Mutating a minibinder against a Bacteroidota RES domain-containing protein

The binder covers a patch of the target where exposed methionine, phenylalanine and leucine side chains on a helix lie beside loops bearing a tyrosine, a proline, a histidine and a glutamate. The target is a RES domain-containing protein from Bacteroidota, and the binder is a 63-residue minibinder that meets it mainly through its second and fourth helices. All structures and binding effects described here are computed, not measured.

Target sequence: MLVYRIVKLKTRTTDLSGMGAFLSGGRWNNEGTYALYTSENPSLALLEILVHTDLTELPPRMFIITVEIDEKAKMLEIKDDELPKNWRIPENMILKEKGDQIFRENKFLGIKCRSAVMPAEYNYILNPHYPDFHKHVKVVKVEALEVDDRLMK

Starting binder sequence: MPTVEEVKAFLRANPDPRASIRHFDMMLEQGFTPAETLLFAKVYLRGGPKAEVRAVKETLRRR

The predicted pose of the binder on its target:
Amino acid sequence: MLVYRIVKLKTRTTDLSGMGAFLSGGRWNNEGTYALYTSENPSLALLEILVHTDLTELPPRMFIITVEIDEKAKMLEIKDDELPKNWRIPENMILKEKGDQIFRENKFLGIKCRSAVMPAEYNYILNPHYPDFHKHVKVVKVEALEVDDRLMK
Amino acid sequence: MPTVEEVKAFLRANPDPRASIRHFDMMLEQGFTPAETLLFAKVYLRGGPKAEVRAVKETLRRR
């Protein structure tokens, strides 16, 4: 299956390490856990960046990474009844601790979860330390994205 | 200065999912040296993931 990630620097287009989330944390991980955040659609990947970035600081060009995930890879789906009622707030510590535990147990390639920004769609948070990760997850396409000037107003 | 082979020997002697040879290869791809990667592995094994984050941030700050 195909998932999407957007990066701001061309030098990061082959980076599947999850270093950014390791350094800064994310919705599903604390600092110190490597996690690679991807989205079901390129538009969702863009939306995820737009909500976390000052629009005046967006680079004029970004890069869409198309990532292929092996059909045999085990994904853990977080079902709606497993989400706390306030799961969409920024910095939900319950989600961060849950993601850290799932990745520490290392039984799944990643987590399938609803986007807090667009709950009709899914994000896929991948564990770069999953056994044979590079056999299951690979970059298959890189495309430049010129940021529409109307987003910067 | 440790070589790549010396770092890998250390990692084999201290098996841990976070300090694996594959993780080490990913760190080299990010531009860290074998010496820096060995430091991160040792810091993680003694102080856990938050200690590793601090060591990585400090290394990047010096660049």
């Amino acid at each position: 299956m195909l998932v999407y990630r957007i990066v701001k620097l061309k030098t990061r287009t082959t980076d599947l390490s999850g270093m950014g989330a390791f350094l800064s944390g994310g919705r599903w991980n604390n600092e110190g856990t490597y996690a690679l955040y991807t989205s079901e659609n390129p538009s969702l990947a863009l939306l995820e960046i737009l909500v976390h970035t000052d629009l005046t600081e967006l680079p004029p060009r970004m890069f869409i990474i198309t990532v292929e995930i092996d059909e045999k890879a085990k994904m853990l789906e977080i079902k709606d009844d497993e989400l706390p009622k306030n799961w969409r707030i920024p910095e939900n510590m319950i989600l961060k601790e849950k993601g850290d535990q799932i990745f520490r147990e290392n039984k799944f390639l990643g987590i399938k979860c609803r986007s807090a920004v667009m709950p009709a769609e899914y994000n896929y948070i991948l564990n770069p330390h999953y056994p044979d990760f590079h056999k299951h997850v690979k970059v298959v396409k890189v495309e430049a994205l010129e940021v529409d000037d109307r987003l910067m107003k | 200065m440790p070589t790549v082979e010396e770092v890998k020997a250390f990692l084999r002697a201290n098996p841990d999912p976070r300090a694996s040879i594959r993780h080490f290869d990913m760190m080299l791809e990010q531009g860290f040296t074998p010496a820096e990667t060995l430091l991160f592995a040792k810091v993680y094994l003694r102080g856990g993931p938050k200690a590793e984050v601090r060591a990585v941030k400090e290394t990047l700050r010096r660049r």

Each variant is made from, and compared with, the best design so far. Mutated residues always belong to the binder, and mutations carry forward only where stated.

1. Arginine 22 to alanine, in helix 2, is paired with phenylalanine 32 to isoleucine, in a loop. Arg22 hydrogen-bonds to the backbone of target Pro128, and Phe32 rests on target Met19. The variant is predicted to bind better, and both mutations are kept. Neither new residue makes much contact, but binder His23 trades its hydrogen bond with target His129 for one to the Ser17 backbone and reaches Pro128, while the backbone of binder Pro17 bonds to His129. The gain may come from this resettling.

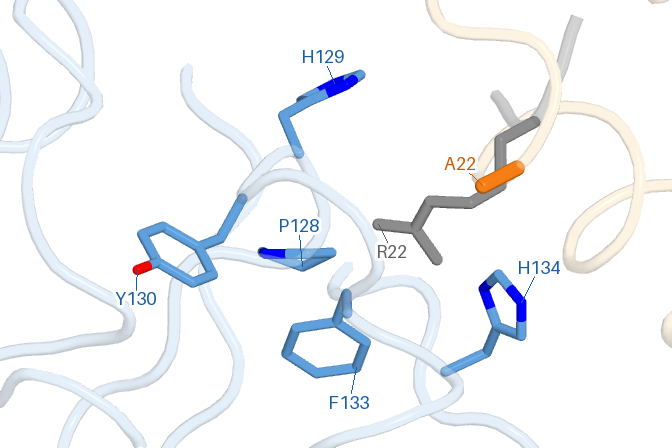
Arginine 22 to alanine near target Pro128 and His134, with the old side chain gray, the new one orange and target residues blue. In every panel, a dashed line is a polar contact in that particular model; the text follows the consensus of the predictions, so the two can differ.

2. Histidine 23 to phenylalanine and glutamine 30 to leucine both alter helix 2. His23 contacts target Ser17, Tyr34, Pro128 and His129, while Gln30 hydrogen-bonds to target Thr14 and lies against Asp15. Predicted binding is much weaker. No reliable bound arrangement emerges, and this variant alone cannot separate the two mutations.

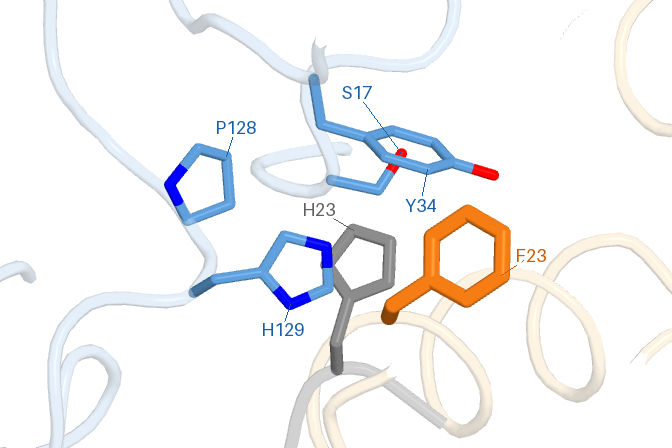
Histidine 23 to phenylalanine, overlaid on the earlier pose, with target Tyr34 and His129.

3. Histidine 23 to tyrosine comes with leucine 60 to valine. His23 sits between target Tyr34 and its neighbors, whereas Leu60, in helix 4, only grazes target Leu23. The variant scores far below the best design so far. Its placement is uncertain; position 23, being more involved in the interface, is the likelier cause.

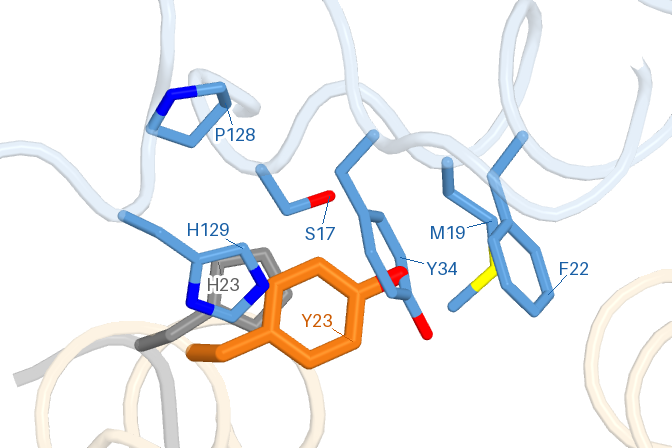
Histidine 23 to tyrosine, overlaid on the earlier pose, with target Ser17, Tyr34 and His129.

4. Methionine 27 to tyrosine changes a helix 2 residue that leans on target Met19. The mutation is predicted to be very harmful. The binder has no dependable placement, perhaps because a rigid ring cannot fit where the flexible chain does.

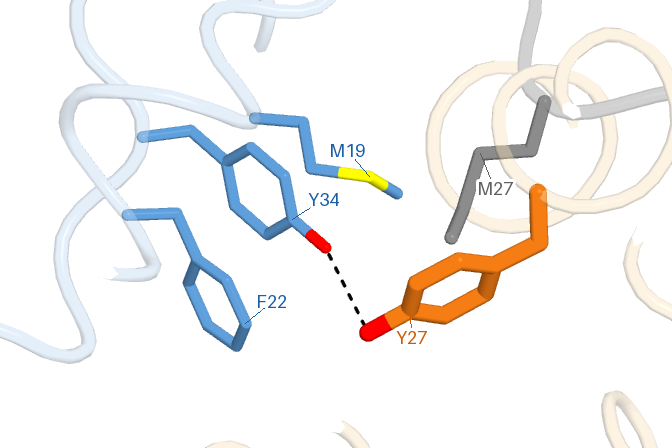
Methionine 27 to tyrosine beside target Met19, Phe22 and Tyr34.

5. Histidine 23 to glutamine replaces the ring that bonds to the target's Ser17 backbone and touches Tyr34, Pro128 and His129. It is computed to be strongly unfavorable. The complex is poorly defined, suggesting that hydrogen-bonding ability cannot substitute for a ring here.

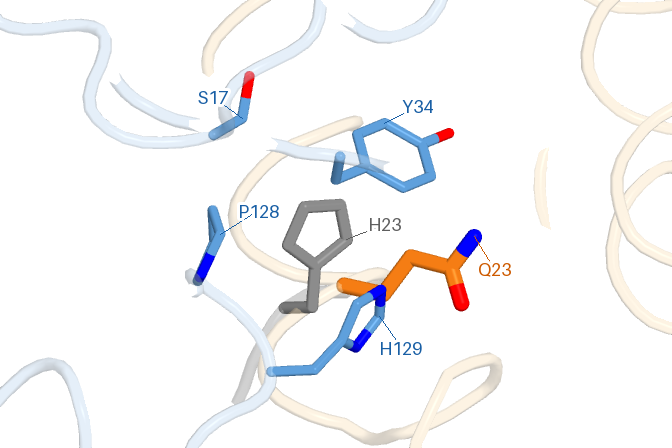
Histidine 23 to glutamine, overlaid on the earlier pose, with target Ser17 and Tyr34.

6. Arginine 18 to serine, in a loop, accompanies proline 49 to asparagine, in helix 4. Arg18 hydrogen-bonds to the backbone of target Gly32, and Pro49 lies against that glycine. The variant is predicted to bind far worse. It finds no convincing position, possibly because both holds on Gly32 change at once.

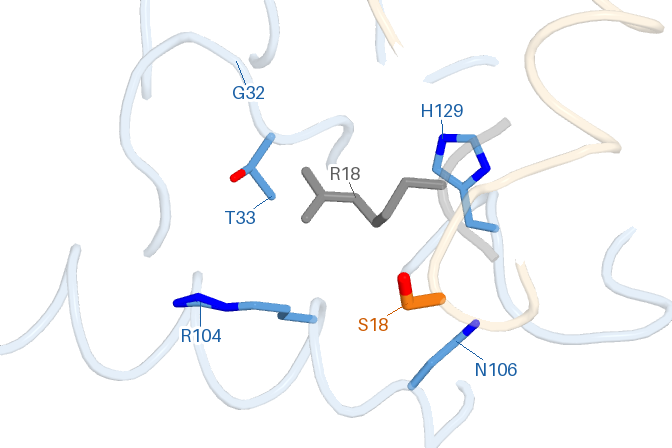
Arginine 18 to serine, overlaid on the earlier pose, with target Gly32 and His129.

7. Histidine 23 to phenylalanine now comes alone, at the site lined by target Ser17, Tyr34, Pro128 and His129. Predicted binding is much stronger, and the mutation is kept. Phe23 touches the same residues without the hydrogen bond, so nonpolar ring packing appears to matter more. This also implicates Leu30 in the result of variant 2, at least alongside Phe23.

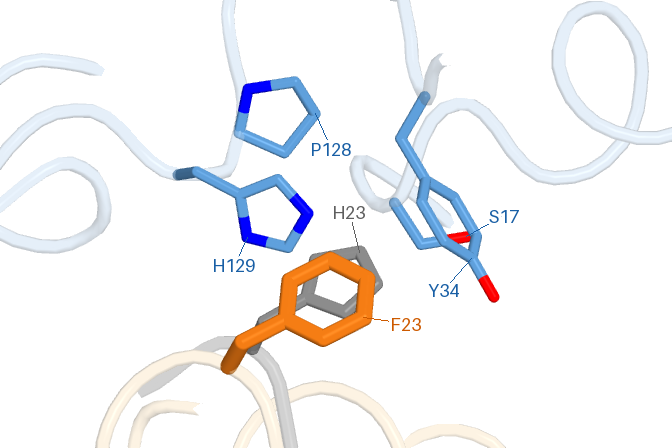
Histidine 23 to phenylalanine among target Ser17, Tyr34, Pro128 and His129.

8. Methionine 27 to leucine alters the contact with target Met19. The variant scores far below the best design so far and cannot be placed reliably. Since tyrosine also fares badly, the site probably needs methionine's slender, unbranched shape as well as its hydrophobicity.

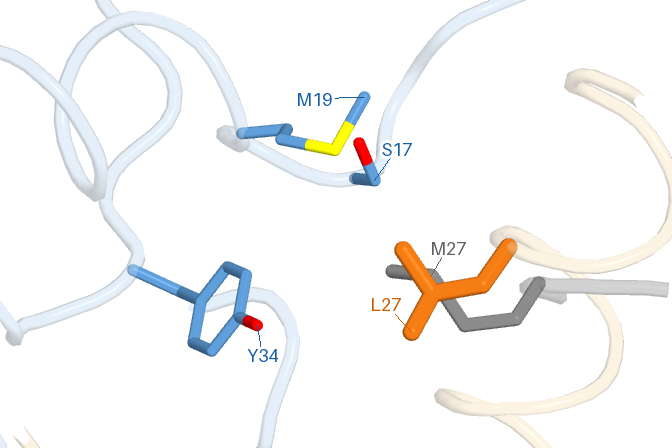
Methionine 27 to leucine near target Ser17, Met19 and Tyr34.

9. Glutamine 30 to isoleucine replaces a side chain lying against target Asp15. The mutation is predicted to be helpful and carries forward. Ile30 touches the same aspartate, so the contacts explain neither the gain nor the contrast with leucine.

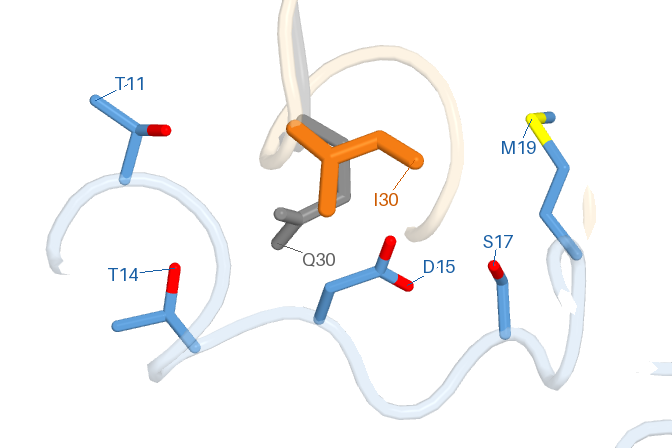
Glutamine 30 to isoleucine near target Thr14 and Asp15.

10. Proline 49 to alanine and glutamate 52 to tyrosine both fall in helix 4. Pro49 meets target Gly32, while Glu52 rests on target Phe22 and Tyr34 and hydrogen-bonds to the latter. The pair is computed to be highly unfavorable. No trustworthy complex results; a lost hydrogen bond, added bulk or the missing proline could each contribute.

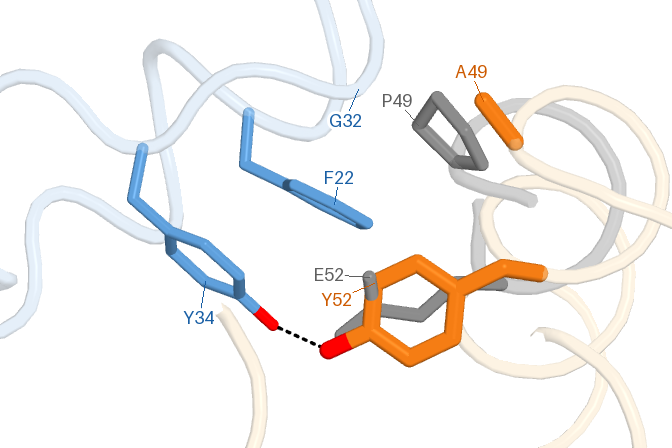
Proline 49 to alanine and glutamate 52 to tyrosine, with target Phe22, Gly32 and Tyr34.

11. Alanine 22 to arginine and isoleucine 32 to phenylalanine restore two starting residues. Ala22 has no lasting contact, and Ile32 by now touches target Met19. Predicted binding is about the same, so Ala22 and Ile32 stay. Arg22 hydrogen-bonds to target His134 and Phe32 covers Met19, while binder Phe23 loses target Ser17. The benefit in variant 1 may have depended on having histidine at position 23.

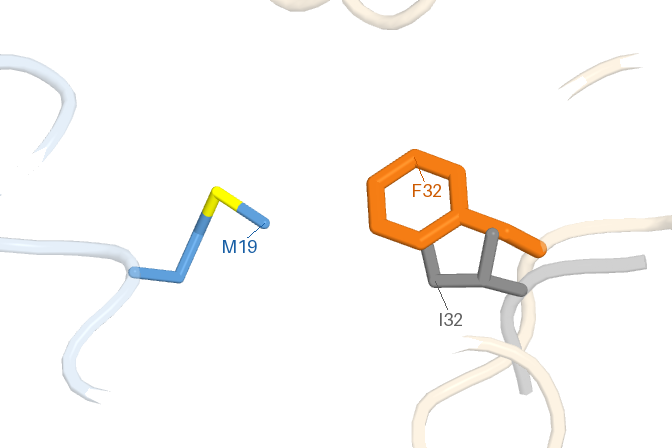
Isoleucine 32 to phenylalanine beside target Met19.

12. Isoleucine 30 to threonine changes the residue against target Asp15. The variant is predicted to bind much worse, with no well-defined docking. Threonine keeps isoleucine's branching but is smaller and more polar, so lost nonpolar surface may contribute, though leucine's result suggests shape also counts.

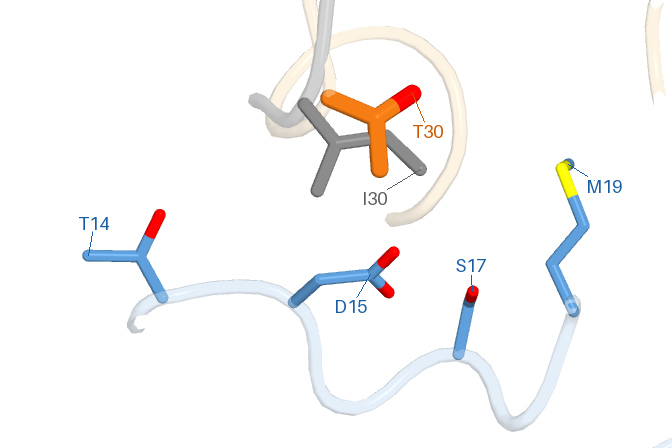
Isoleucine 30 to threonine, overlaid on the earlier pose, with target Thr14 and Asp15.

13. Isoleucine 30 to threonine, next to target Asp15, is combined with lysine 57 to phenylalanine. Lys57, in helix 4, lies along target Leu23, bonds to its backbone and forms a salt bridge with Glu31. Predicted binding is far weaker, and the placement is unresolved. Thr30 alone is enough for such a loss, so Phe57 cannot be judged.

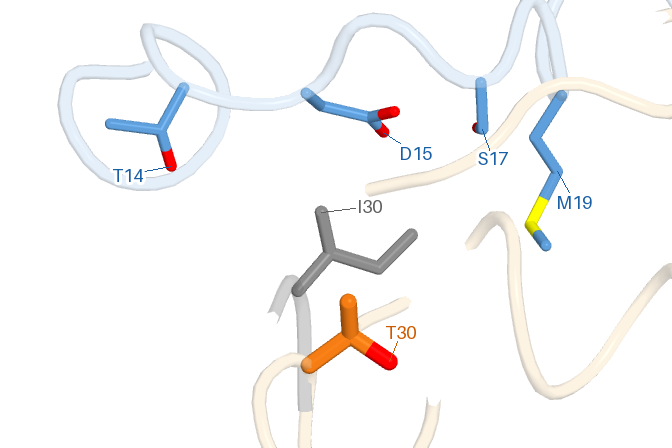
Isoleucine 30 to threonine, overlaid on the earlier pose, with target Asp15, Ser17 and Met19.

14. Proline 17 to arginine joins phenylalanine 23 to tryptophan. Pro17, in a loop, brushes target Asn106 and His129, and Phe23 fills the site beside target Tyr34. The variant scores below the best design so far. Arg17 bonds to the backbone of target Arg104, and Trp23 bonds to Tyr34 but loses Ser17 and Pro128. Binder Arg18 gains packing against Tyr34 as Glu52 loses it, and binder Ile30 reaches Ser17. The larger ring may fit less well, although its effect is not isolated.

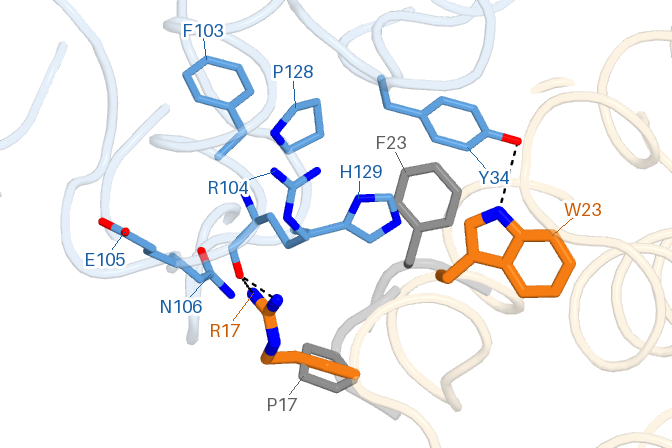
Proline 17 to arginine and phenylalanine 23 to tryptophan, with target Tyr34, Arg104 and His129.

15. Aspartate 25 to glutamate lengthens a helix 2 residue with no consistent target contact. The mutation is predicted to be very harmful. Glu25 also stays clear of the target, and binder Glu52 loses its packing against target Tyr34, which hardly explains so large an effect.

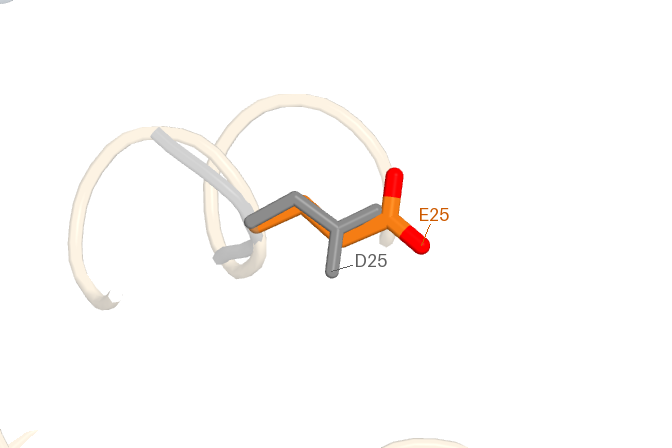
Aspartate 25 to glutamate, with no target residue close enough to draw.

16. Phenylalanine 23 to histidine reverts the ring that touches target Ser17, Tyr34, Pro128 and His129. Predicted binding is weaker. His23 regains its bond to the Ser17 backbone but packs only against Tyr34 and His129, and binder Glu52 no longer rests on Tyr34. Fuller packing again seems to outweigh the hydrogen bond.

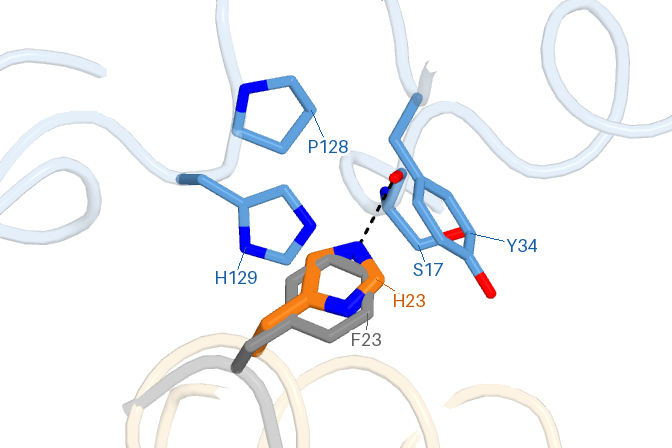
Phenylalanine 23 to histidine among target Ser17, Tyr34, Pro128 and His129.

17. Methionine 26 to threonine is paired with lysine 57 to asparagine. Met26, in helix 2, spans target Leu16, Ser17, Pro128 and Phe133, while Lys57 holds target Leu23 and Glu31. The pair is computed to be strongly unfavorable. No credible arrangement is found, plausibly because the shorter side chains cannot reach these partners.

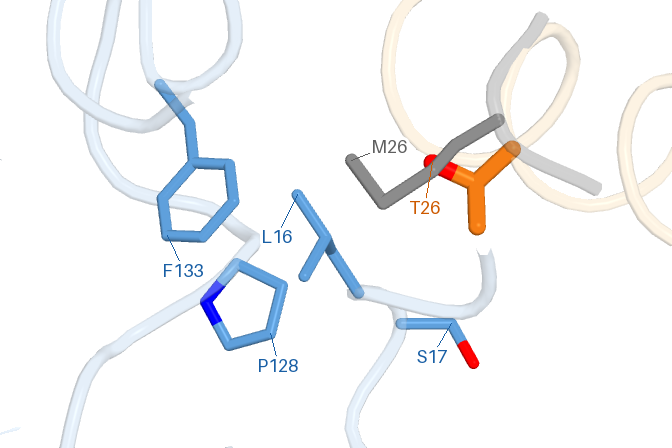
Methionine 26 to threonine, overlaid on the earlier pose, with target Leu16, Pro128 and Phe133.

18. Lysine 57 to histidine changes only the partner of target Leu23 and Glu31. The variant is predicted to bind far worse, and its position is uncertain. Histidine is shorter and mostly neutral, so it probably cannot supply both the salt bridge and the backbone hydrogen bond.

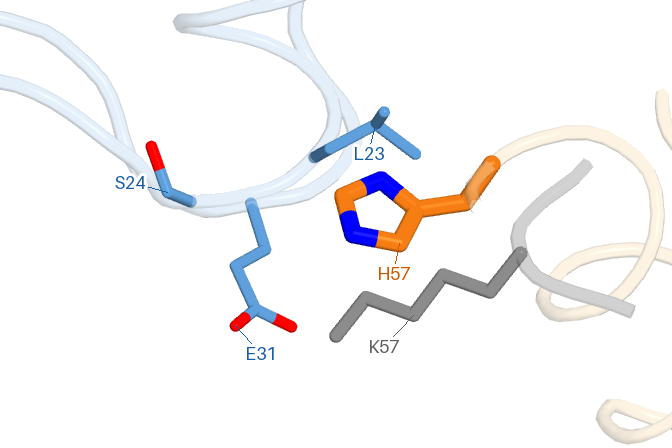
Lysine 57 to histidine, overlaid on the earlier pose, with target Leu23 and Glu31.

19. Proline 17 to threonine comes with isoleucine 30 to lysine. Pro17 lightly touches target Asn106 and His129, and Ile30 sits against target Asp15. The variant scores below the best design so far. Lys30 forms a salt bridge with Asp15 and reaches Met19, while Thr17 makes no stable contact. Binder Phe23 loses target Ser17, and binder Glu52 lets go of target Tyr34, losses that may outweigh the new charge pair.

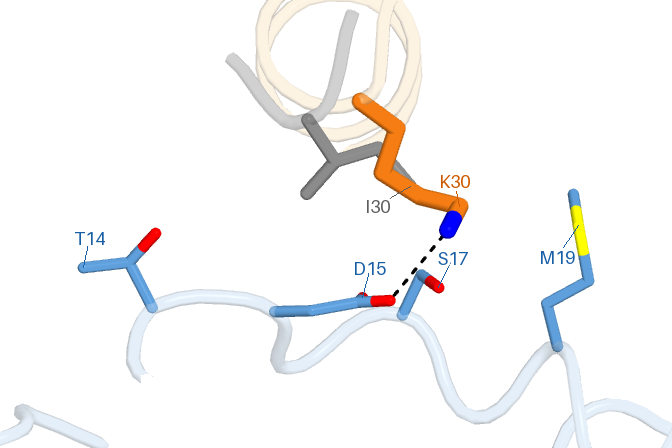
Isoleucine 30 to lysine near target Asp15 and Met19.

The best design overall is variant 9, which is predicted to bind far better than the start. It carries arginine 22 to alanine, histidine 23 to phenylalanine, glutamine 30 to isoleucine and phenylalanine 32 to isoleucine, and its interface is modelled with confidence.

Final binder sequence: MPTVEEVKAFLRANPDPRASIAFFDMMLEIGITPAETLLFAKVYLRGGPKAEVRAVKETLRRR

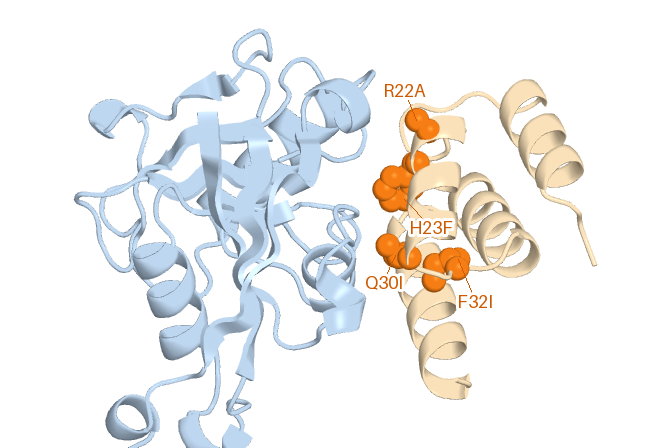
The whole final complex, with the target pale blue, the binder pale orange and side chains that differ from the start as orange spheres.

Against this target, the predictions favor a closely fitted nonpolar face on binder helix 2. Phenylalanine is the best residue tried at position 23, among target Ser17, Tyr34, Pro128 and His129. Position 27 favors a flexible methionine against target Met19, and position 30 an isoleucine against target Asp15. Binder Met26 adds broad packing, though it is never changed alone. Positions 22 and 32 accept either the starting or the final pair.

On helix 4, the predictions favor a long, positive lysine at position 57 for target Leu23 and Glu31. Binder Val53 and Val56 cover target Phe22, and binder Glu52 bonds to target Tyr34, while binder Pro49 and loop residue Arg18 hold target Gly32; none of these is tested singly.

The predictions argue against glutamine at 23, leucine or tyrosine at 27, threonine or leucine at 30, histidine at 57 and even glutamate at the noncontacting position 25. They also disfavor designs that gain a hydrogen bond or salt bridge while losing packing around target Tyr34.